# Fitting a minibinder to a strand and a helix of RutC

How does a small protein hold on to a surface that offers both backbone hydrogen bonds and a crowd of charged side chains? That is the problem posed by this site on aminoacrylate peracid reductase RutC, where a strand lies beside a helix. Polar groups there are already well served by water, so a binder must replace whatever partners it takes away.

Target sequence: MRKRISTGSPWEPKVGYSRAVVVDDTIYISGTAGKGADVYAQTRDALATIDRVLADSGFSLSDVVQSRLVVADFDNWEAAARAHGEIYGEIRPAFSLVHALPFVDPEILVEVEAIAVRAAA

Starting binder, 93 residues: GVTEELLEEIAEAANAAESEAELMEALLEFARELFPEAEEPYVLVIYDEDDNAYYINIYEDETFGDGNSLALEYDLDTGEFTVLKDNINLSAR

Backbone model:
Amino acid sequence: MRKRISTGSPWEPKVGYSRAVVVDDTIYISGTAGKGADVYAQTRDALATIDRVLADSGFSLSDVVQSRLVVADFDNWEAAARAHGEIYGEIRPAFSLVHALPFVDPEILVEVEAIAVRAAA
Amino acid sequence: GVTEELLEEIAEAANAAESEAELMEALLEFARELFPEAEEPYVLVIYDEDDNAYYINIYEDETFGDGNSLALEYDLDTGEFTVLKDNINLSAR
């Protein structure tokens, strides 16, 4: 069983990617940017977007088994990690933080990736 | 709730679409017609390969829960839309 999730970004067809892909009981969520003036706010908003995609796809944040922060605002990585910890403090997925060069859009300071696995039916 | 006229309009536009990108444009336009007072209606589309169908969630805005919403199925084999859940109060529209 395979599903593709789209939210209508023009980059989806141009690059050839989906917002998320579901295979059986696993969902793979693309790097997700968020709105906000700083990396903390952007991380929180990106996680809210991920929460929405999970819910619409039949998953929840508690199903997240792997989370990845890709941070361009390198000097403020701790603020991104703090935002992450506020959301995932009890869920505690597998986690990596990666320092990146600036994204194509320099306003983007962080992108968040996620993989979730729901309990088998 | 959503009217039959609006459903017929989206079905015609969706059946004419030649790509997923064109389908998404039609659905975004439909969302604006459905919620003409909304600043940024939200559309999430799920393509299911087994069903050969799109499952479409339309929200009046990005603030889940208390806002108006519509869930549709677009069956690519029949070209038909089915209303799965209609959480719209159109009497105030």

Every structure and binding change here comes from computer prediction, with nothing measured in the lab.

At the start, the binder's first strand pairs with the target's strand: binder Val45, Tyr47 and Glu49 make backbone hydrogen bonds with target Ser6, Arg4 and Arg2, respectively. All swaps are in the binder, and each variant is compared with the working design, the best one so far.

## The charged rim

Binder Asn57 grazes target Asp56, and binder Glu62 forms a salt bridge with target Lys35. Can you tell me whether N57R+E62D improves or worsens binding?

Prediction: Neither; it looks neutral. Arg57 rests against target Asp56 without forming a salt bridge, and the shorter Asp62 still reaches target Lys35. The starting binder remains the working design.

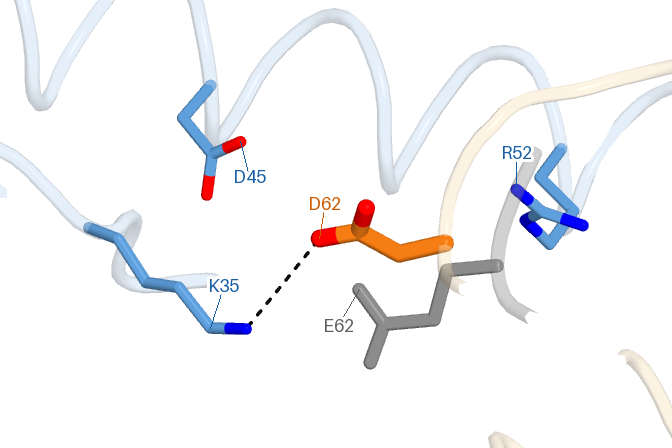
E62D with target Lys35, Asp45 and Arg52; in all close-ups the old side chain is gray, the new one orange and the target's residues blue. Each close-up shows one of several predicted models, with close polar atoms joined by dashes; only those that persist from model to model count as bonds in the text.

Ala21, in the binder's second helix, brushes target Pro13, while Glu62 pairs with target Lys35. Does binding survive A21G+E62D intact?

Prediction: Yes, intact, though neither swap is kept. Gly21 has no lasting contact, Asp62 retains the salt bridge, and binder Tyr59 gains a hydrogen bond to target Arg52. Alanine's light touch apparently matters little here.

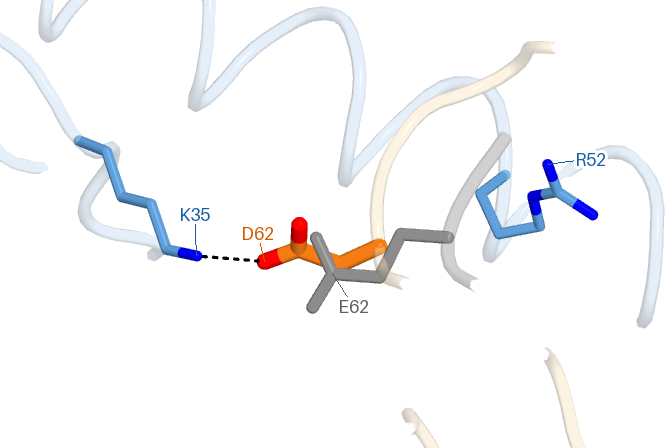
E62D beside target Lys35 and Arg52.

Binder Asp48 lies against target Lys3 and forms a salt bridge with it. What would you expect D48A to do to binding, if anything?

Prediction: Probably nothing. Ala48 keeps the packing and gives up the charge pair. An exposed salt bridge often barely repays the cost of shedding water, which may be the case here. Asp48 stays.

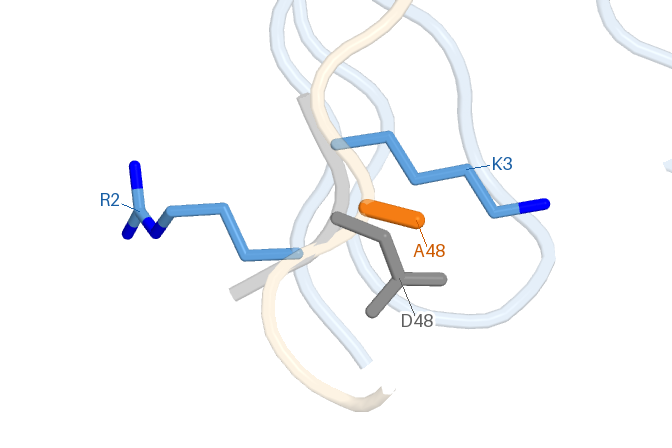
D48A beside target Arg2 and Lys3.

Binder Glu40 only skims target Lys35, and Asp48 has its salt bridge to target Lys3. Does E40D+D48E improve or worsen binding?

Prediction: It worsens it, and both swaps are dropped. Asp40 gains a salt bridge to target Lys35, while Glu48 touches target Lys3 without one. Alanine lost that same bridge harmlessly, so the contacts do not explain the decline.

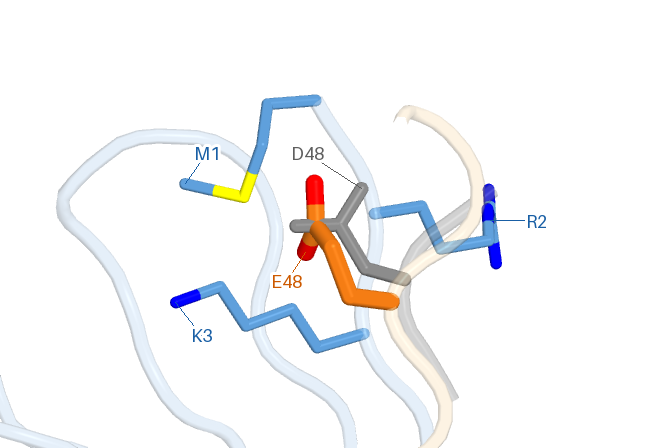
D48E near target Met1, Arg2 and Lys3.

## Around target Thr7 and Arg52

Met24, in the binder's second helix, leans on target Thr7, and the binder's loop residue Phe64 lies against target Arg52. Does binding survive M24W+F64E intact?

Prediction: Yes, and it improves, making this the working design. Trp24 spreads across target Ser6, Thr7 and Gly8, Glu64 hardly reaches target Arg52, and binder Glu20 loses its salt bridge to target Arg4. Broader packing could help, as could an acid near a basic patch, but the two swaps cannot be separated.

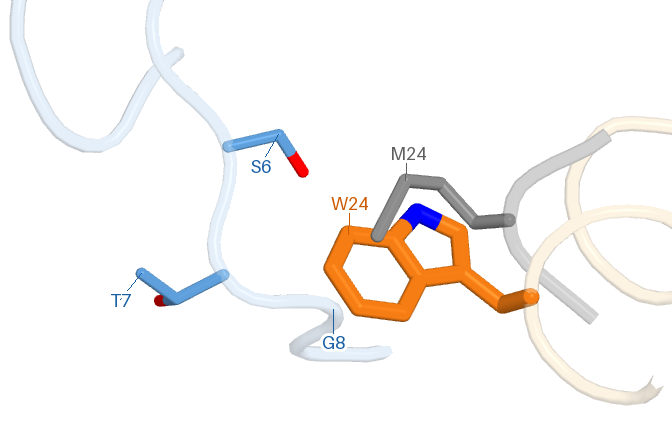
M24W beside target Ser6, Thr7 and Gly8.

Tyr59, on the binder's second strand, now rests on target Arg52 and Asp56 and hydrogen-bonds to the aspartate. What do you expect from Y59W?

Prediction: Probably weaker binding, so Tyr59 stays. Trp59 keeps only the packing on target Asp56. With these neighbors, the larger ring seems unable to reach the arginine or aim its NH at the acid.

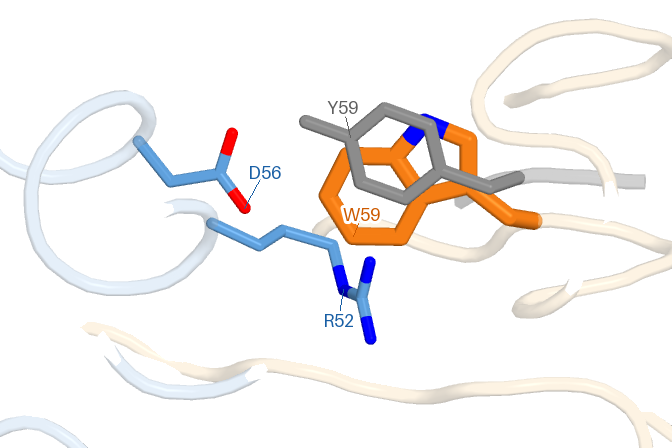
Y59W with target Arg52 and Asp56.

In the binder's loops, Asp50 grazes target Met1 and Gly65 grazes target Arg52. Can you tell me which way D50P+G65M moves binding?

Prediction: It worsens it, and the pair is discarded. Met65 settles against target Arg52 and Pro50 brushes target Met1 and Arg2, but binder Glu49 loses its backbone hydrogen bond to that Arg2. Proline may distort the end of the paired strand, though losing a flexible glycine could also hurt.

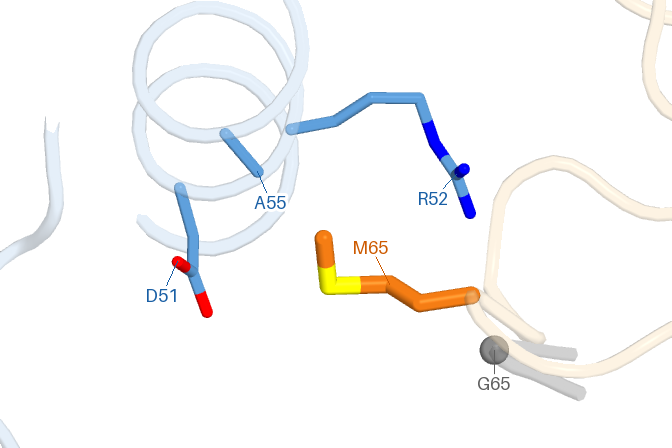
G65M near target Asp51, Arg52 and Ala55.

## The binder's strands and target Asp56

Leu44, on the binder's first strand, nestles among target Ile5, Thr7, Val53 and Asp56. Does binding survive L44R intact?

Prediction: No, it weakens greatly, and Leu44 stays. The model finds no reliable placement for the binder. Although an aspartate is nearby, arginine would probably have to bury its charge among nonpolar side chains.

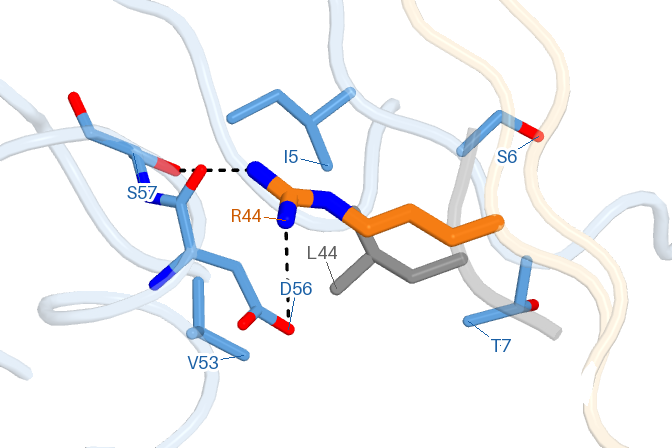
L44R with target Ile5, Thr7, Val53 and Asp56.

On the same strand, Val43 lightly touches target Ser6 and Thr7, and Ile46 sits against target Lys3 and Ile5. What would you expect V43I+I46K to do?

Prediction: Probably weaken binding severely; neither swap is kept. No trustworthy complex emerges. Lysine is the likelier cause, since it puts a positive charge beside the target's own lysine and isoleucine, but V43I is not tested alone.

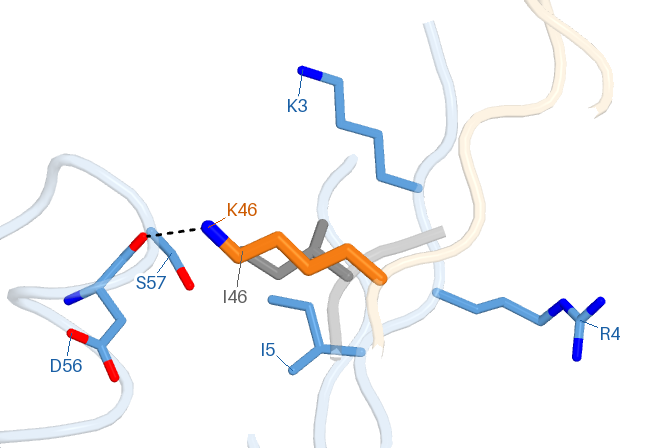
I46K near target Lys3, Arg4 and Ile5.

In the working design, Asn57 on the second strand donates a hydrogen bond to target Asp56. Does N57V improve or worsen binding?

Prediction: It worsens it greatly, so Asn57 remains. The binder no longer docks convincingly. Valine suits strands, but it has no donor to offer and may leave the target's carboxylate shielded from water without a partner.

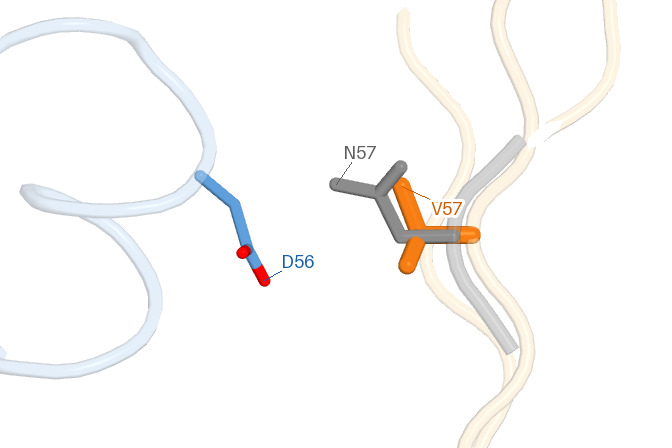
N57V beside target Asp56.

Binder Trp24 covers target Ser6, Thr7 and Gly8, and Asn57 bonds to target Asp56. Does binding survive W24L+N57A intact?

Prediction: No, it falls sharply, and the variant is set aside. Again the binder's placement is uncertain. Losing the donor at 57 might be enough, so we cannot judge leucine at 24 from this pair.

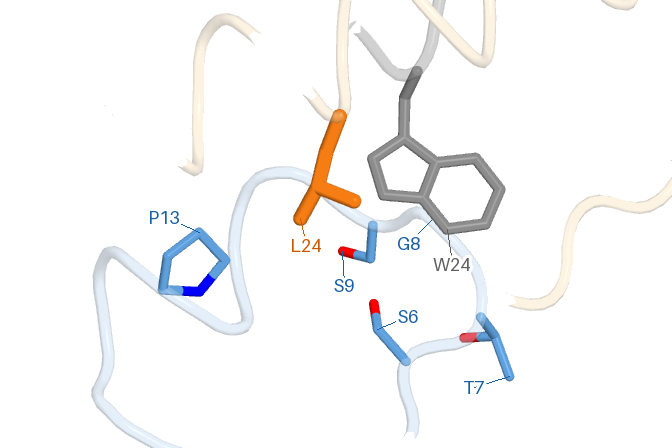
W24L near target Ser6, Thr7, Gly8 and Pro13.

Threonine carries a hydroxyl, while binder Asn57 reaches target Asp56 with an amide. What would you expect of N57T?

Prediction: Probably weaker binding, though less drastically than with valine; Asn57 stays. Thr57 makes no steady contact with the target, and binder Leu44 slips off target Thr7 and Val53. Being polar seems insufficient if the side chain cannot reach its partner.

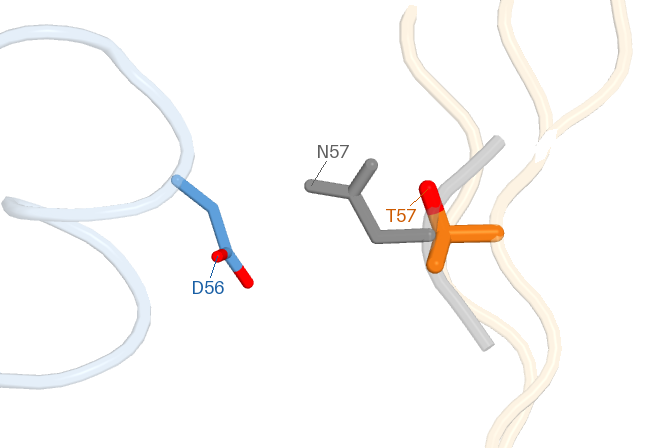
N57T beside target Asp56.

## Along the target helix

Binder Val45 pairs through its backbone with target Ser6, and Glu62 now makes a backbone hydrogen bond to target Arg52. Can you tell me whether V45L+E62K improves or worsens binding?

Prediction: It improves it, and becomes the working design. Both backbone bonds persist, and Lys62 adds a salt bridge to target Asp45 and a hydrogen bond to target Thr49. Binder Glu40 gains packing on target Lys35 and Ile46 on target Asp56, while Trp24 leaves target Ser6. Lysine's new partners offer a plausible reason, though Leu45 may share the credit.

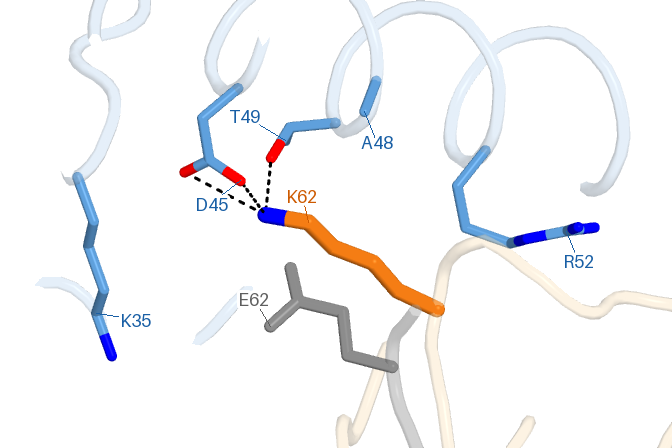
E62K with target Asp45, Thr49 and Arg52.

Binder Glu40 now lies along target Lys35 and forms a salt bridge with it. Does binding survive E40D intact?

Prediction: Yes, intact. Asp40 keeps the salt bridge and loses the packing, which suggests that the extra methylene contributes little. With no gain, Glu40 stays.

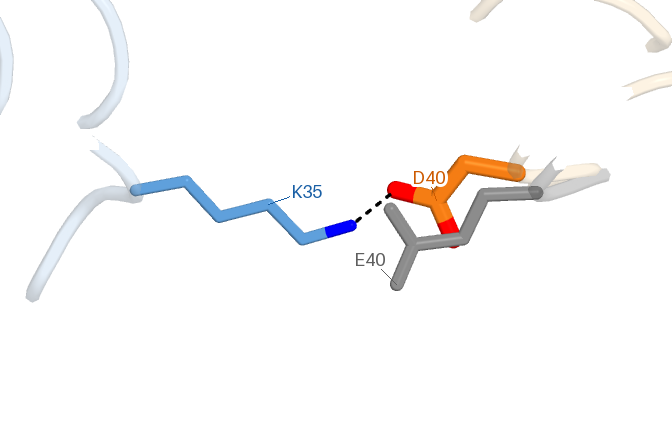
E40D beside target Lys35.

Binder Leu44 contacts target Ile5, Thr7, Val53 and Asp56; Tyr59 rests on target Arg52 and Asp56, hydrogen-bonding to the latter. What would you expect L44I+Y59W to do?

Prediction: Probably strengthen binding, and both swaps are carried forward. Ile44 turns toward the target helix, touching Arg52, Val53 and Asp56. Trp59 now keeps all of tyrosine's contacts, and Lys62 also packs against target Arg52. Y59W alone was unfavorable earlier, so perhaps isoleucine, or the intervening V45L+E62K, lets the ring fit. Isoleucine might also supply the gain itself.

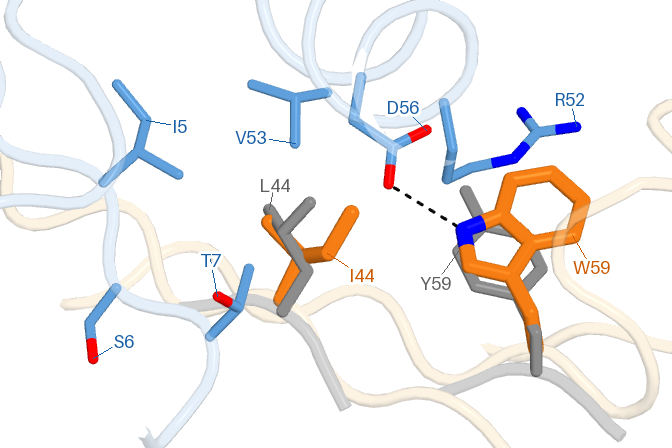
L44I+Y59W with target Ile5, Thr7, Arg52, Val53 and Asp56.

## The flanks of the paired strands

Binder Glu49 holds target Arg2 through a backbone hydrogen bond, packing and a salt bridge. Asn57 both touches and hydrogen-bonds to target Asp56. Does E49R+N57Q improve or worsen binding?

Prediction: It worsens it greatly, and neither swap is kept. Arg49 loses those interactions and puts a positive charge near target Arg2. Gln57 touches target Asp56 without the hydrogen bond, and binder Leu45 loses its packing on target Ser6. Repulsion and a misplaced amide could both contribute.

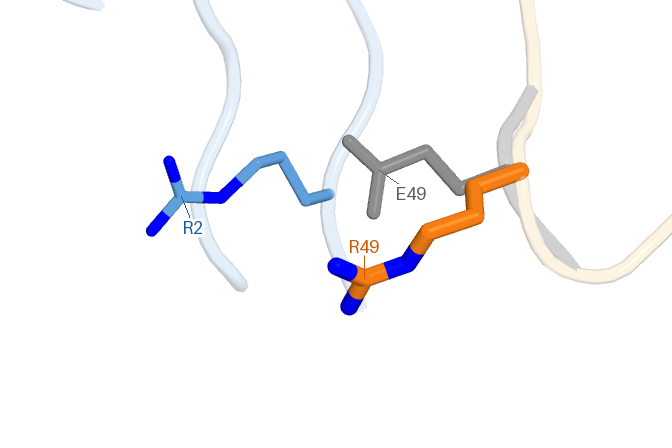
E49R beside target Arg2.

Binder Glu40 still has its packing and salt bridge with target Lys35. With Ile44 and Trp59 in place, does binding survive E40D intact?

Prediction: Yes, intact, and Glu40 again stays. Asp40 retains just the salt bridge; elsewhere, binder Lys62 gains packing on target Thr49 and Tyr42 loses it on target Arg52. Either acid seems to serve.

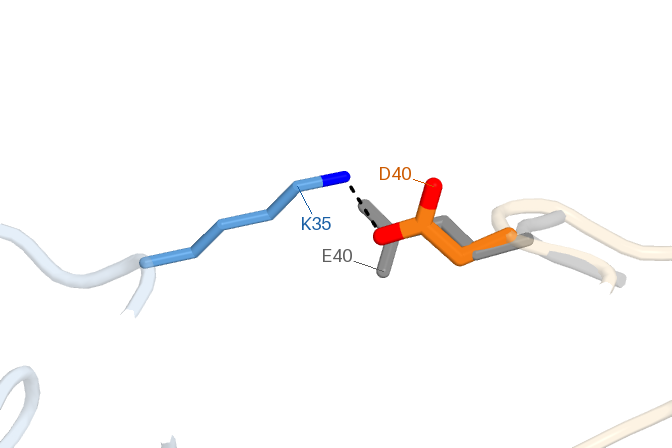
E40D with target Lys35.

Binder Trp24 now touches target Thr7 and Gly8. What would you expect from W24M, which restores the starting residue?

Prediction: Probably stronger binding, and this becomes the working design. Met24 reaches target Ser6 as well as Thr7 and Gly8. Binder Glu20 gains a hydrogen bond to target Ser6 and moves away from the like charge of target Glu12, while Ala21 settles on target Pro13. Binder Tyr42 and Ile46 lose packing on target Arg52 and Asp56, respectively. The slimmer, flexible methionine may let the binder's helix seat better, which cautions against crediting tryptophan for the earlier gain.

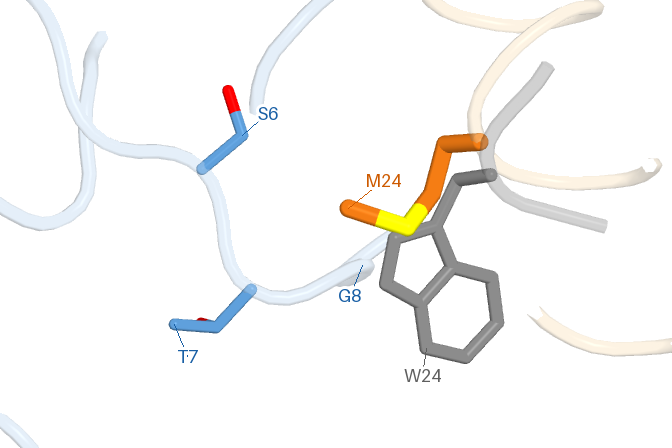
W24M beside target Ser6, Thr7 and Gly8.

Binder Glu64 only just reaches target Arg52. Can you tell me whether E64D improves or worsens binding?

Prediction: Neither; it looks neutral, and Glu64 stays. Asp64 is similarly peripheral, and binder Lys62 loses its packing on target Arg52 at no evident cost.

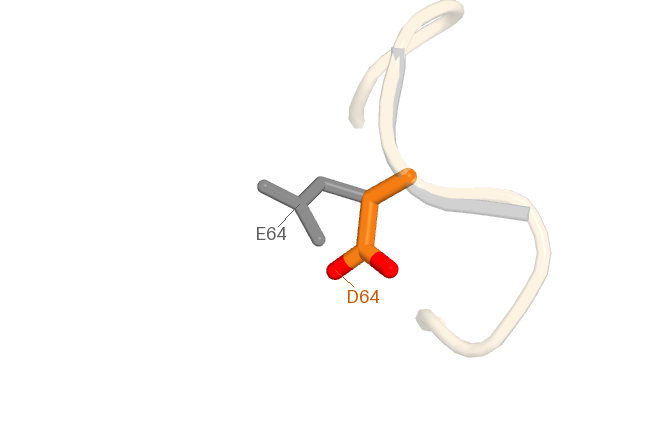
E64D, with no target residue close enough to be drawn.

## What this target wants from a binder

The best design overall carries L44I+V45L+Y59W+E62K+F64E. It is predicted to bind far better than the starting binder, and its interface is modelled with confidence.

Final binder: GVTEELLEEIAEAANAAESEAELMEALLEFARELFPEAEEPYVILIYDEDDNAYYINIWEDKTEGDGNSLALEYDLDTGEFTVLKDNINLSAR

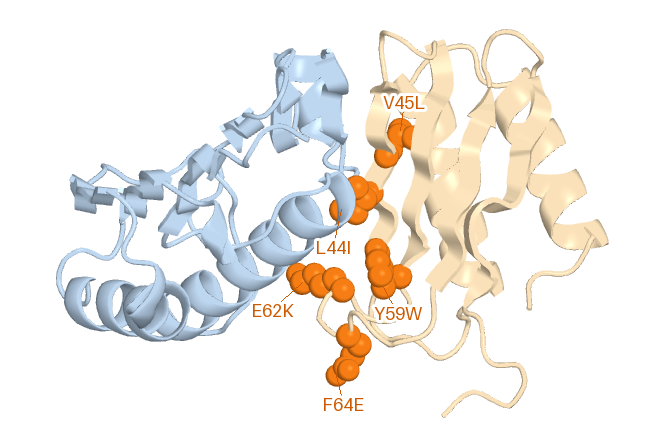
The whole final complex, with the target pale blue, the binder pale orange and side chains that differ from the start as orange spheres.

The predictions favor an unbroken strand pairing, with binder positions 45, 47 and 49 bonded to target Ser6, Arg4 and Arg2. They favor nonpolar side chains at 44 and 46, and an acid at 49 facing the target's arginine. At 24, flexible methionine is preferred to tryptophan in the final setting.

Against the target helix, they favor Asn57 and an aromatic donor at 59, both hydrogen-bonding to target Asp56. Tryptophan succeeds at 59 only in company with other swaps. Lysine at 62, introduced alongside Leu45, appears well suited to target Asp45 and Thr49. The rim is more forgiving: either acid serves at 40 or 64, and the salt bridge at 48 looks dispensable.

The predictions argue against arginine at 44 and against replacing Asn57 once its hydrogen bond has formed. Less certainly, since these were tried only in pairs, they discourage positive charges at 46 and 49 and proline at 50, just past the end of the paired strand.